# Editing an antibody Fv against a DJ-1/PfpI domain-containing protein

Target, a DJ-1/PfpI domain-containing protein from Agaricomycetes: MSTRKNVLFVFTSVDKNLLGNPSGWYLPEGAHPYYVLSPKHNITFASPKGPNPPVDSVSIDQFKDDDECVKFLGDSVAQKFLAEAKKLSDVNAKDYDAVLYVGGCITPRFPVHKRLEAEQASLNGFF

Starting Fv, with the heavy and light chains each numbered sequentially: VH: QVQLQQPGAELVKPGTSMKLSCKASGYDFTIYAMHWVKQRPGQGLEWIGMIQPLLGFVKYNENFKSKATLTVDKSSSTAYMQFSSLTSEDSAVYYCVRLDLGRPSDPNPDDYWGQGTTLTVSS VL: DIVLTQSPASLAVSLGQRATISCRASESLTDGTDTQMHWYQQKPGQPPKLLIFRGSILDSGIPVRFSGSGSRTDFTLTINPVEADDVATYYCHQGYVLPPTFGSGTKLEIK

Co-folded model of the target and the binder:
């Protein structure tokens, strides 16, 4: 059995975009890598503000027929991890082998600039 | 303790609309999905759909999209399933369930079943 | 939809003997080493009760005489030794592929 790594998912705490409209982390950016990685690795969730990082409600509608996105929304472990997400200032980057950033998306298919209050402290020693 | 309380029985006439209730207690109702399952004798168990109360997200089994509407009242921690135009084929036991779609942990903390409501659709 | 085929449909076993119940899935329920297949026990007038989850893990409070094995598409529930309290219908269940589905059930009786 291959070695399990400790992987940190960092979700955006931003609930509004630059125009002041509702926003949040993009559903497939969290859900898809979760199901790729969670069978093989130990997953921890964090966000700058900690518990309950806001999901982008538009992405929920867009991916309502994506099986992994629907499973994520009905996944008790994943939803508990979101509800109990660590505050990023309480996270020690040395405890993790990798960090995955799950942010808001201004366009549906591309990574967006993420604003992470502890970004500089969490990048050392990763992949 | 997680509890899902359902009325034991309901008797209704064909062609009417009916709303079944499921009162949850013992956990944060808003963050865990609630599922509904139908059981008829000889037909086994059928998943109807799920609702995520915080997000208002609903996913239906295609076979039930035209029959059932899932809602919640977050203030009372109550889930509802409303039937459109009832027929005798809707006579069954209906369970609300905290059923896990993902990878349940050890132990599985989220497999809780209501007692079931026996729905009888009779002229 | 994933079809779960249980066999036998009914089973009569003497007290103290072994009961073996099979569940076959139309598609694999195993992703790497992670298996998303579960076993339920249901007695008349009661909701299903989880016995085993993820193929082989006993739920809290379930006696060790229940065991689950198998992977991918072929799964087995074993009850050894069978006791009178085990008279029930047993269902396999998957939530791996939407929609979640259940097996047609196996009724266990004591002969």
């Amino acid at each position: 059995m291959s070695t399990r790594k400790n992987v940190l998912f960092v979700f955006t705490s931003v609930d509004k975009n630059l125009l002041g409209n509702p926003s949040g982390w993009y559903l497939p950016e969290g859900a898809h890598p979760y199901y790729v990685l969670s069978p093989k690795h130990n997953i921890t969730f964090a966000s700058p503000k900690g518990p309950n990082p806001p999901v982008d409600s538009v992405s929920i509608d867009q991916f309502k027929d994506d099986d992994e996105c629907v499973k994520f929304l009905g996944d008790s472990v994943a939803q508990k991890f979101l509800a109990e997400a660590k505050k990023l200032s309480d996270v020690n980057a040395k405890d993790y082998d990798a960090v995955l950033y799950v942010g808001g998306c201004i366009t549906p298919r591309f990574p967006v600039h993420k604003r992470l209050e502890a970004e500089q402290a969490s990048l050392n020693g990763f992949f | 303790q997680v509890q899902l309380q359902q009325p034991g029985a309901e008797l209704v006439k064909p062609g009417t609309s009916m709303k079944l209730s499921c009162k949850a207690s013992g956990y944060d109702f808003t963050i865990y999905a609630m599922h509904w399952v139908k059981q008829r004798p000889g037909q086994g168990l059928e998943w109807i759909g799920m609702i995520q109360p915080l997000l208002g997200f609903v996913k239906y089994n295609e076979n039930f999209k035209s029959k059932a509407t899932l809602t919640v009242d977050k203030s009372s921690s109550t889930a509802y399933m409303q039937f459109s135009s009832l027929t005798s084929e809707d006579s069954a036991v209906y369970y609300c369930v905290r059923l896990d779609l993902g990878r349940p942990s050890d132990p599985n903390p989220d497999d809780y079943w209501g007692q079931g409501t026996t729905l009888t659709v009779s002229s | 939809d994933i079809v779960l085929t249980q066999s036998p449909a009914s089973l009569a076993v003497s007290l103290g003997q072994r009961a073996t119940i099979s569940c076959r899935a139309s598609e694999s329920l195993t992703d790497g080493t992670d298996t998303q297949m579960h076993w339920y026990q249901q007695k008349p007038g009661q909701p299903p009760k989880l016995l085993i989850f993820r193929g082989s893990i006993l739920d809290s409070g379930i006696p060790v005489r229940f065991s689950g094995s198998g992977s991918r598409t072929d799964f087995t529930l074993t009850i050894n030794p069978v006791e009178a309290d085990d008279v029930a219908t047993y269902y396999c269940h998957q939530g791996y592929v939407l929609p979640p589905t259940f097996g047609s059930g196996t009724k266990l009786e004591i002969k």

All structures and binding effects described here are computed predictions, not measurements.

## Design 1: heavy Q52N

When heavy Q52N is introduced into the starting Fv, predicted binding improves. In CDR-H2, heavy Q52 only grazes target L73 and Q79. Asparagine hydrogen-bonds to both the L73 backbone and Q79, suggesting that the shorter side chain places its amide better.

The pose also shifts. Heavy I31 gains packing against target K80 and heavy A33 against G74, while heavy K59 loses its salt bridge to target D65. This design becomes the parent.

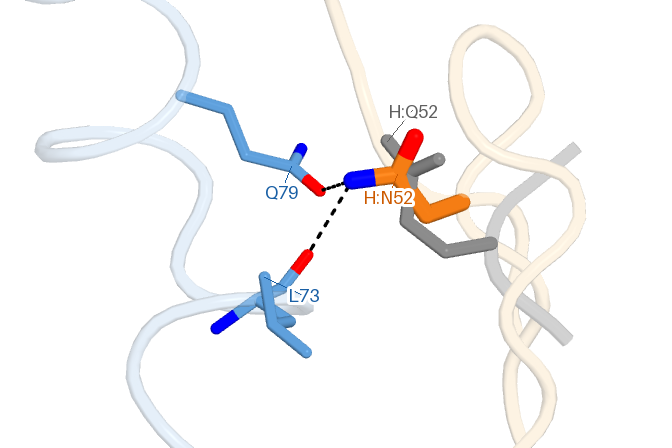
Heavy Q52N beside target L73 and Q79, with the old side chain in gray, the new one in orange and target residues in blue. Each close-up shows one of several predicted models, with close polar atoms joined by dashes; the discussion ignores those that don't recur across predictions.

## Design 2: heavy H35E

Heavy H35E is predicted to destabilize the complex. The CDR-H1 histidine brushes target G74, whereas glutamate makes no lasting contact, and heavy Y32 loses its packing against target K80. A negative charge may be costly here because it finds no partner on the target. The parent keeps histidine.

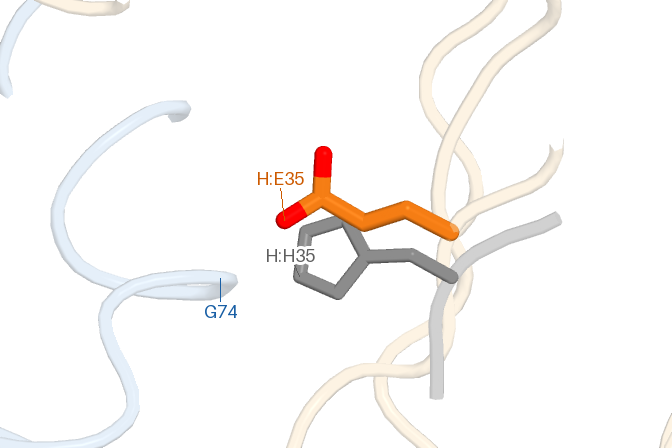
Heavy H35E shown with target G74.

## Design 3: heavy F57L

Heavy F57L is likely a large setback for predicted binding. The CDR-H2 phenylalanine lies against target I60, V70 and L73, a hydrophobic patch formed by helical residues. With leucine, no reliable pose emerges. Leucine is also nonpolar, but it may be too small to cover the patch as the ring does. The edit is dropped.

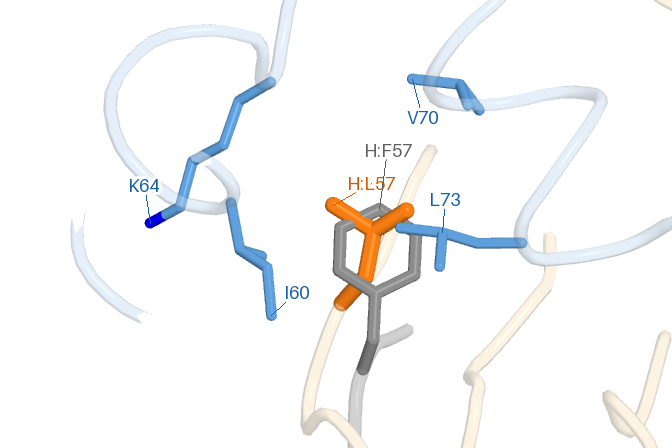
Heavy F57L shown with target I60, K64, V70 and L73.

## Design 4: heavy L54I

The complex bearing heavy L54I is predicted to be looser than the parent's. Neither side chain at this CDR-H2 position makes persistent contact with the target. Elsewhere, heavy L55 gains packing against target I60 and heavy Y32 loses it against K80. These contacts do not clearly explain the decline, and leucine stays.

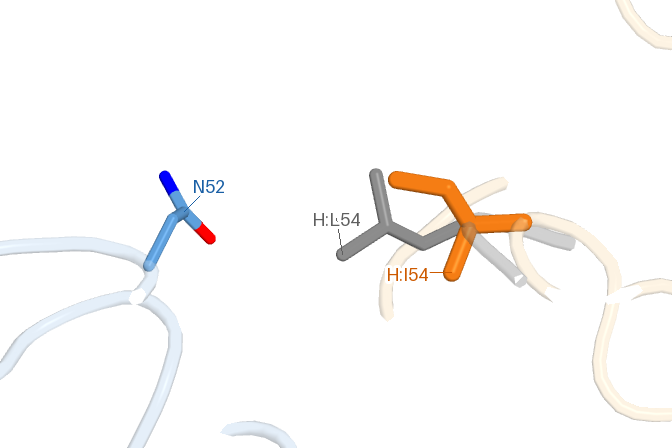
Heavy L54I shown with target N52.

## Design 5: heavy L99H

The likely effect of heavy L99H is much weaker predicted binding. In the parent, this CDR-H3 residue hydrogen-bonds through its backbone to target S76. With histidine, the pose shifts and that bond gives way to packing against F127, the last residue of the target sequence.

Heavy H35, V37 and W47 also meet target F127. These positions normally lie near the junction of the heavy and light domains, so the new contacts may signal a disturbed binding site. The edit is not kept.

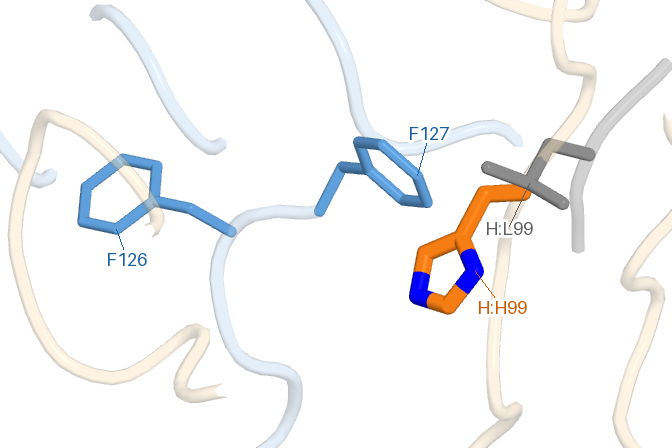
Heavy L99H shown with target F126 and F127.

## Design 6: light L98F

When light L98F is introduced into the parent, binding is predicted to improve. The CDR-L3 leucine rests against target V70 and K71. Phenylalanine keeps both contacts, extends the packing to target D67 and adds a backbone hydrogen bond with that residue. The broad ring probably covers more of this helix, including the nonpolar stem of the lysine.

The pose shifts too. Heavy F57 and K59 regain contacts with target K64, and heavy R103 no longer sits near the like-charged target K71, although heavy L99 loses its bond to target S76. This design is the new parent.

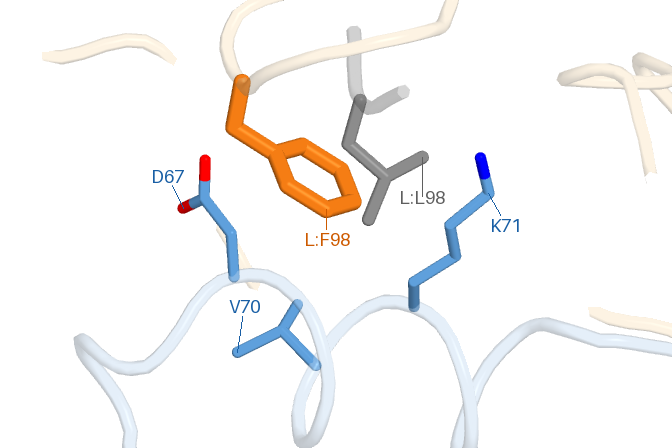
Light L98F shown with target D67, V70 and K71.

## Design 7: heavy S105T

Heavy S105T leaves the predicted stability of the complex about the same. The CDR-H3 serine makes only glancing contact with target S38, and threonine has no steady partner. The extra methyl group appears to have nothing to pack against, so the parent is retained.

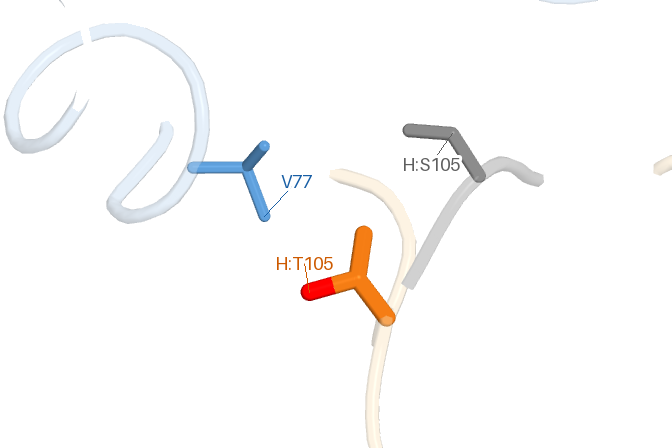
Heavy S105T shown with target V77, with the old binder laid onto the new pose.

## Design 8: heavy L55A

Heavy L55A is likely a major setback for predicted binding. The CDR-H2 leucine packs against V55 in a target loop, and the alanine variant cannot be placed on the target with confidence. A lone methyl group probably cannot reach the valine, which suggests that this small hydrophobic contact is an important anchor. Leucine remains.

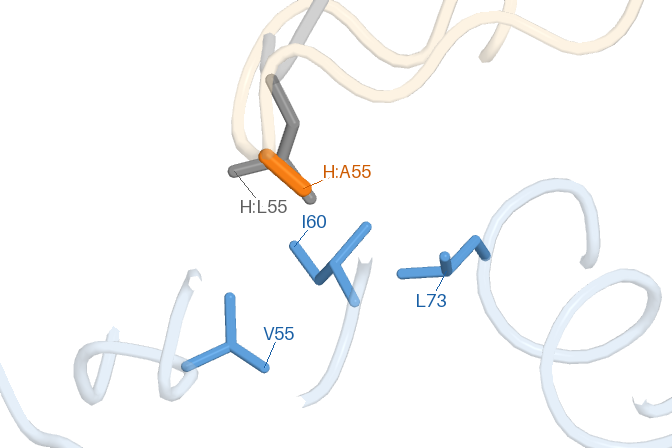
Heavy L55A shown with target V55, I60 and L73.

## Design 9: light F98G

With light F98G, the modelled complex is looser than with the parent. The packing against target D67, V70 and K71 and the backbone hydrogen bond dwindle to a faint touch on D67. A new contact between heavy R103 and target F81 does not compensate. Leucine and glycine both fare worse than phenylalanine here, consistent with a site that rewards broad coverage. Phenylalanine stays.

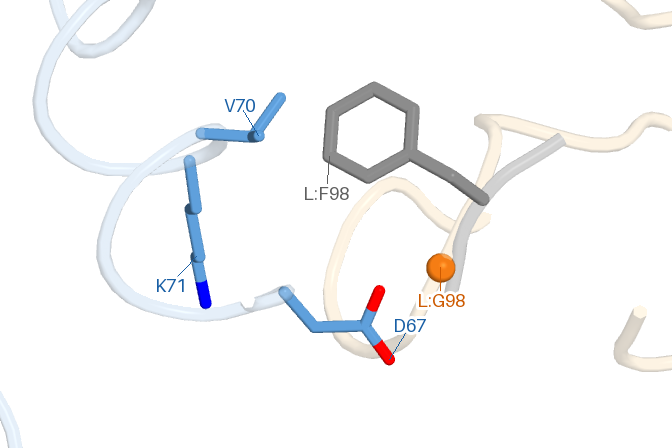
Light F98G shown with target D67, V70 and K71.

## Design 10: light Y96W

Light Y96W is expected to make binding neither stronger nor weaker. The CDR-L3 tyrosine only skims target K71. The tryptophan variant forms a backbone hydrogen bond to that lysine, while heavy P104 loses its packing against target P39. The changes may offset each other, or both may be minor. The parent is unchanged.

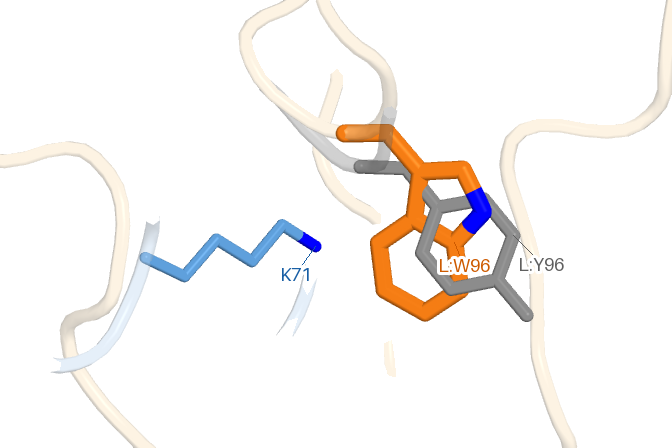
Light Y96W shown with target K71.

## Design 11: heavy K59Y

When heavy K59Y is introduced, predicted binding is greatly weakened. In the parent, this CDR-H2 lysine hydrogen-bonds to the backbone of target K64, forms a salt bridge with D65 and packs against V70. Tyrosine preserves only the packing. Heavy F57 also loses contact with target K64, and light F98 stops packing against D67.

This target loop seems to need a flexible, positively charged partner that can serve both its backbone and its carboxylate. The edit is discarded.

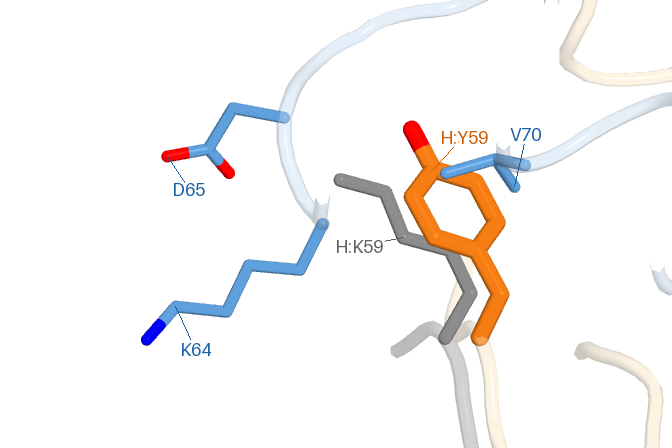
Heavy K59Y shown with target K64, D65 and V70.

## Design 12: heavy P104R

Heavy P104R leaves the modelled complex about as stable as before. The CDR-H3 proline packs against target P39, which arginine hardly reaches, and the new charge gains no salt bridge. The contact with P39 therefore seems to contribute little. The parent keeps proline.

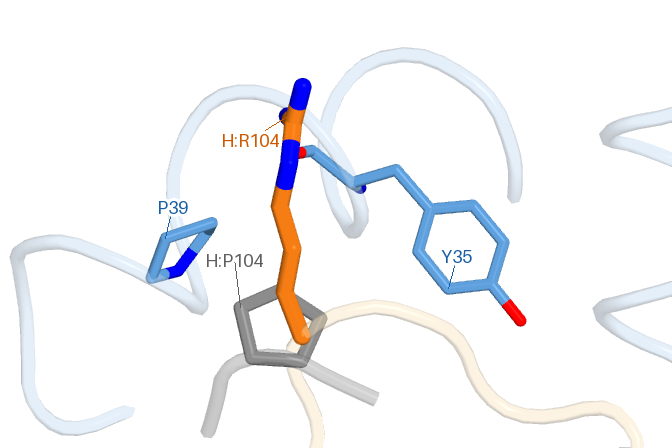
Heavy P104R shown with target Y35 and P39.

## Design 13: heavy F57I

Heavy F57I is likely a severe setback for predicted binding. The parent's ring spans target I60, K64, V70 and L73, but isoleucine yields no dependable pose. As with leucine, being hydrophobic appears insufficient without the size and flat face of phenylalanine. The edit is not carried forward.

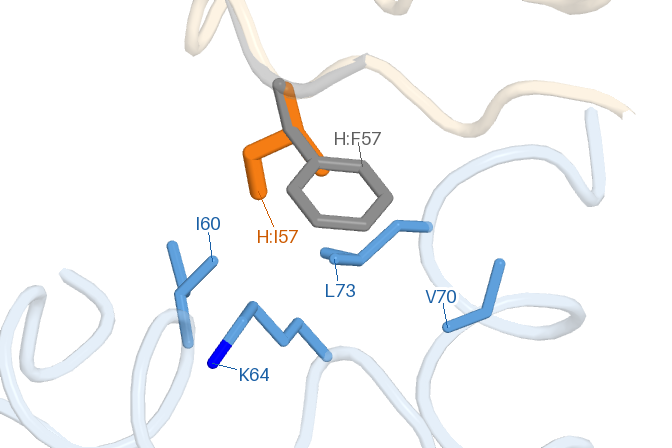
Heavy F57I shown with target I60, K64, V70 and L73, with the variant laid onto the earlier design's pose.

## Design 14: heavy G102F

The complex bearing heavy G102F is predicted to be tighter than the parent's. Glycine at this CDR-H3 position scarcely meets target K71. Phenylalanine packs against both K71 and target Y35, plausibly filling open space between a lysine stem and an aromatic ring.

Heavy D100 adds packing against target S76, and light Y96 gains a backbone hydrogen bond to K71. Heavy R103 and P104 lose their contacts with target V77 and P39, respectively. This design becomes the parent.

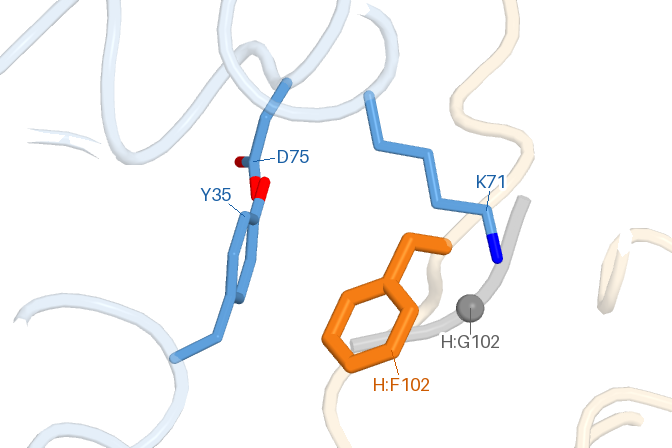
Heavy G102F shown with target Y35, K71 and D75.

## Design 15: heavy Y32M

The likely effect of heavy Y32M is weaker predicted binding. Both side chains at this CDR-H1 position pack against target S76, so the contacts do not explain the difference. The rigid ring might support the surrounding loops better than flexible methionine does. Tyrosine is retained.

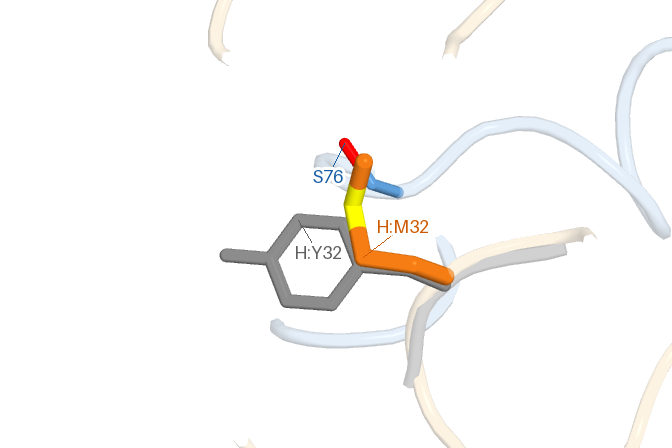
Heavy Y32M shown with target S76.

## Design 16: heavy F57H

When heavy F57H is introduced, predicted binding is sharply weakened. Where phenylalanine covers target I60, K64, V70 and L73, histidine leaves the pose uncertain. Its ring is flat but smaller and more polar. Taken with leucine and isoleucine, this suggests that the patch needs a side chain that is both broad and nonpolar. Phenylalanine stays.

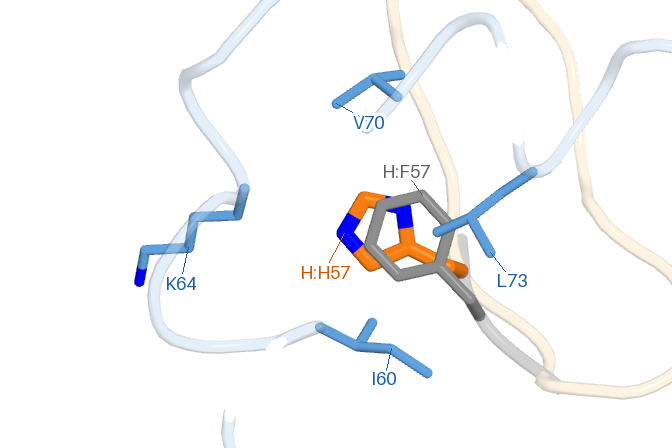
Heavy F57H shown with target I60, K64, V70 and L73.

## Design 17: heavy D100V

Heavy D100V is predicted to destabilize the complex. The CDR-H3 aspartate packs against target S76 and hydrogen-bonds to both its backbone and its side chain, despite lying near the like-charged target D75. Valine removes that repulsion but makes no lasting contact, and new packing between heavy M50 and target V70 does not make up the loss. The hydrogen bonds seem to be worth more than the repulsion costs, and aspartate is kept.

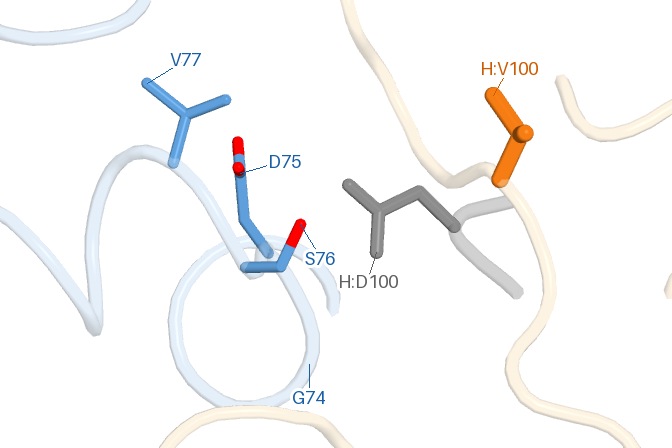
Heavy D100V shown with target G74, D75, S76 and V77.

## The final design

The best design overall is design 14, which carries heavy Q52N/G102F and light L98F. Its interface is modelled with confidence, and it is predicted to bind far better than the starting Fv.

Final sequence: VH: QVQLQQPGAELVKPGTSMKLSCKASGYDFTIYAMHWVKQRPGQGLEWIGMINPLLGFVKYNENFKSKATLTVDKSSSTAYMQFSSLTSEDSAVYYCVRLDLFRPSDPNPDDYWGQGTTLTVSS VL: DIVLTQSPASLAVSLGQRATISCRASESLTDGTDTQMHWYQQKPGQPPKLLIFRGSILDSGIPVRFSGSGSRTDFTLTINPVEADDVATYYCHQGYVFPPTFGSGTKLEIK

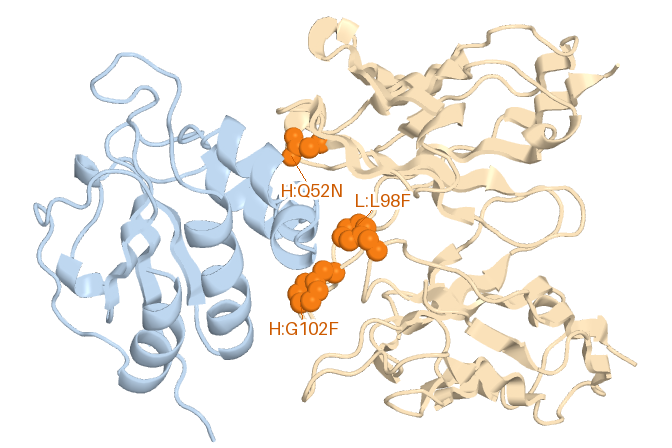
The whole final complex, with the target in pale blue, the binder in pale orange and the side chains that differ from the start as orange spheres.

## What this target wants from a binder

The predictions favor broad nonpolar coverage of the target helix bearing V70, K71 and L73, along with nearby residues. Phenylalanine suits heavy 57 against target I60, K64, V70 and L73, light 98 against D67, V70 and K71, and heavy 102 against Y35 and K71. Leucine at heavy 55 extends the coverage to target V55.

Around this packing, they favor well-placed polar groups: a short amide at heavy 52 for the target L73 backbone, lysine at heavy 59 for the K64 backbone and D65, and aspartate at heavy 100 for S76. Heavy Y32, H35, L54 and L99 are also preferred over the replacements tried, for less certain reasons. The edits at heavy 104, heavy 105 and light 96 make little predicted difference.

The changes to avoid, by these predictions, are shrinking the hydrophobic anchors, making heavy 57 more polar, adding a negative charge at heavy 35, and trading the polar bonds of heavy K59 or D100 for aromatic or nonpolar side chains.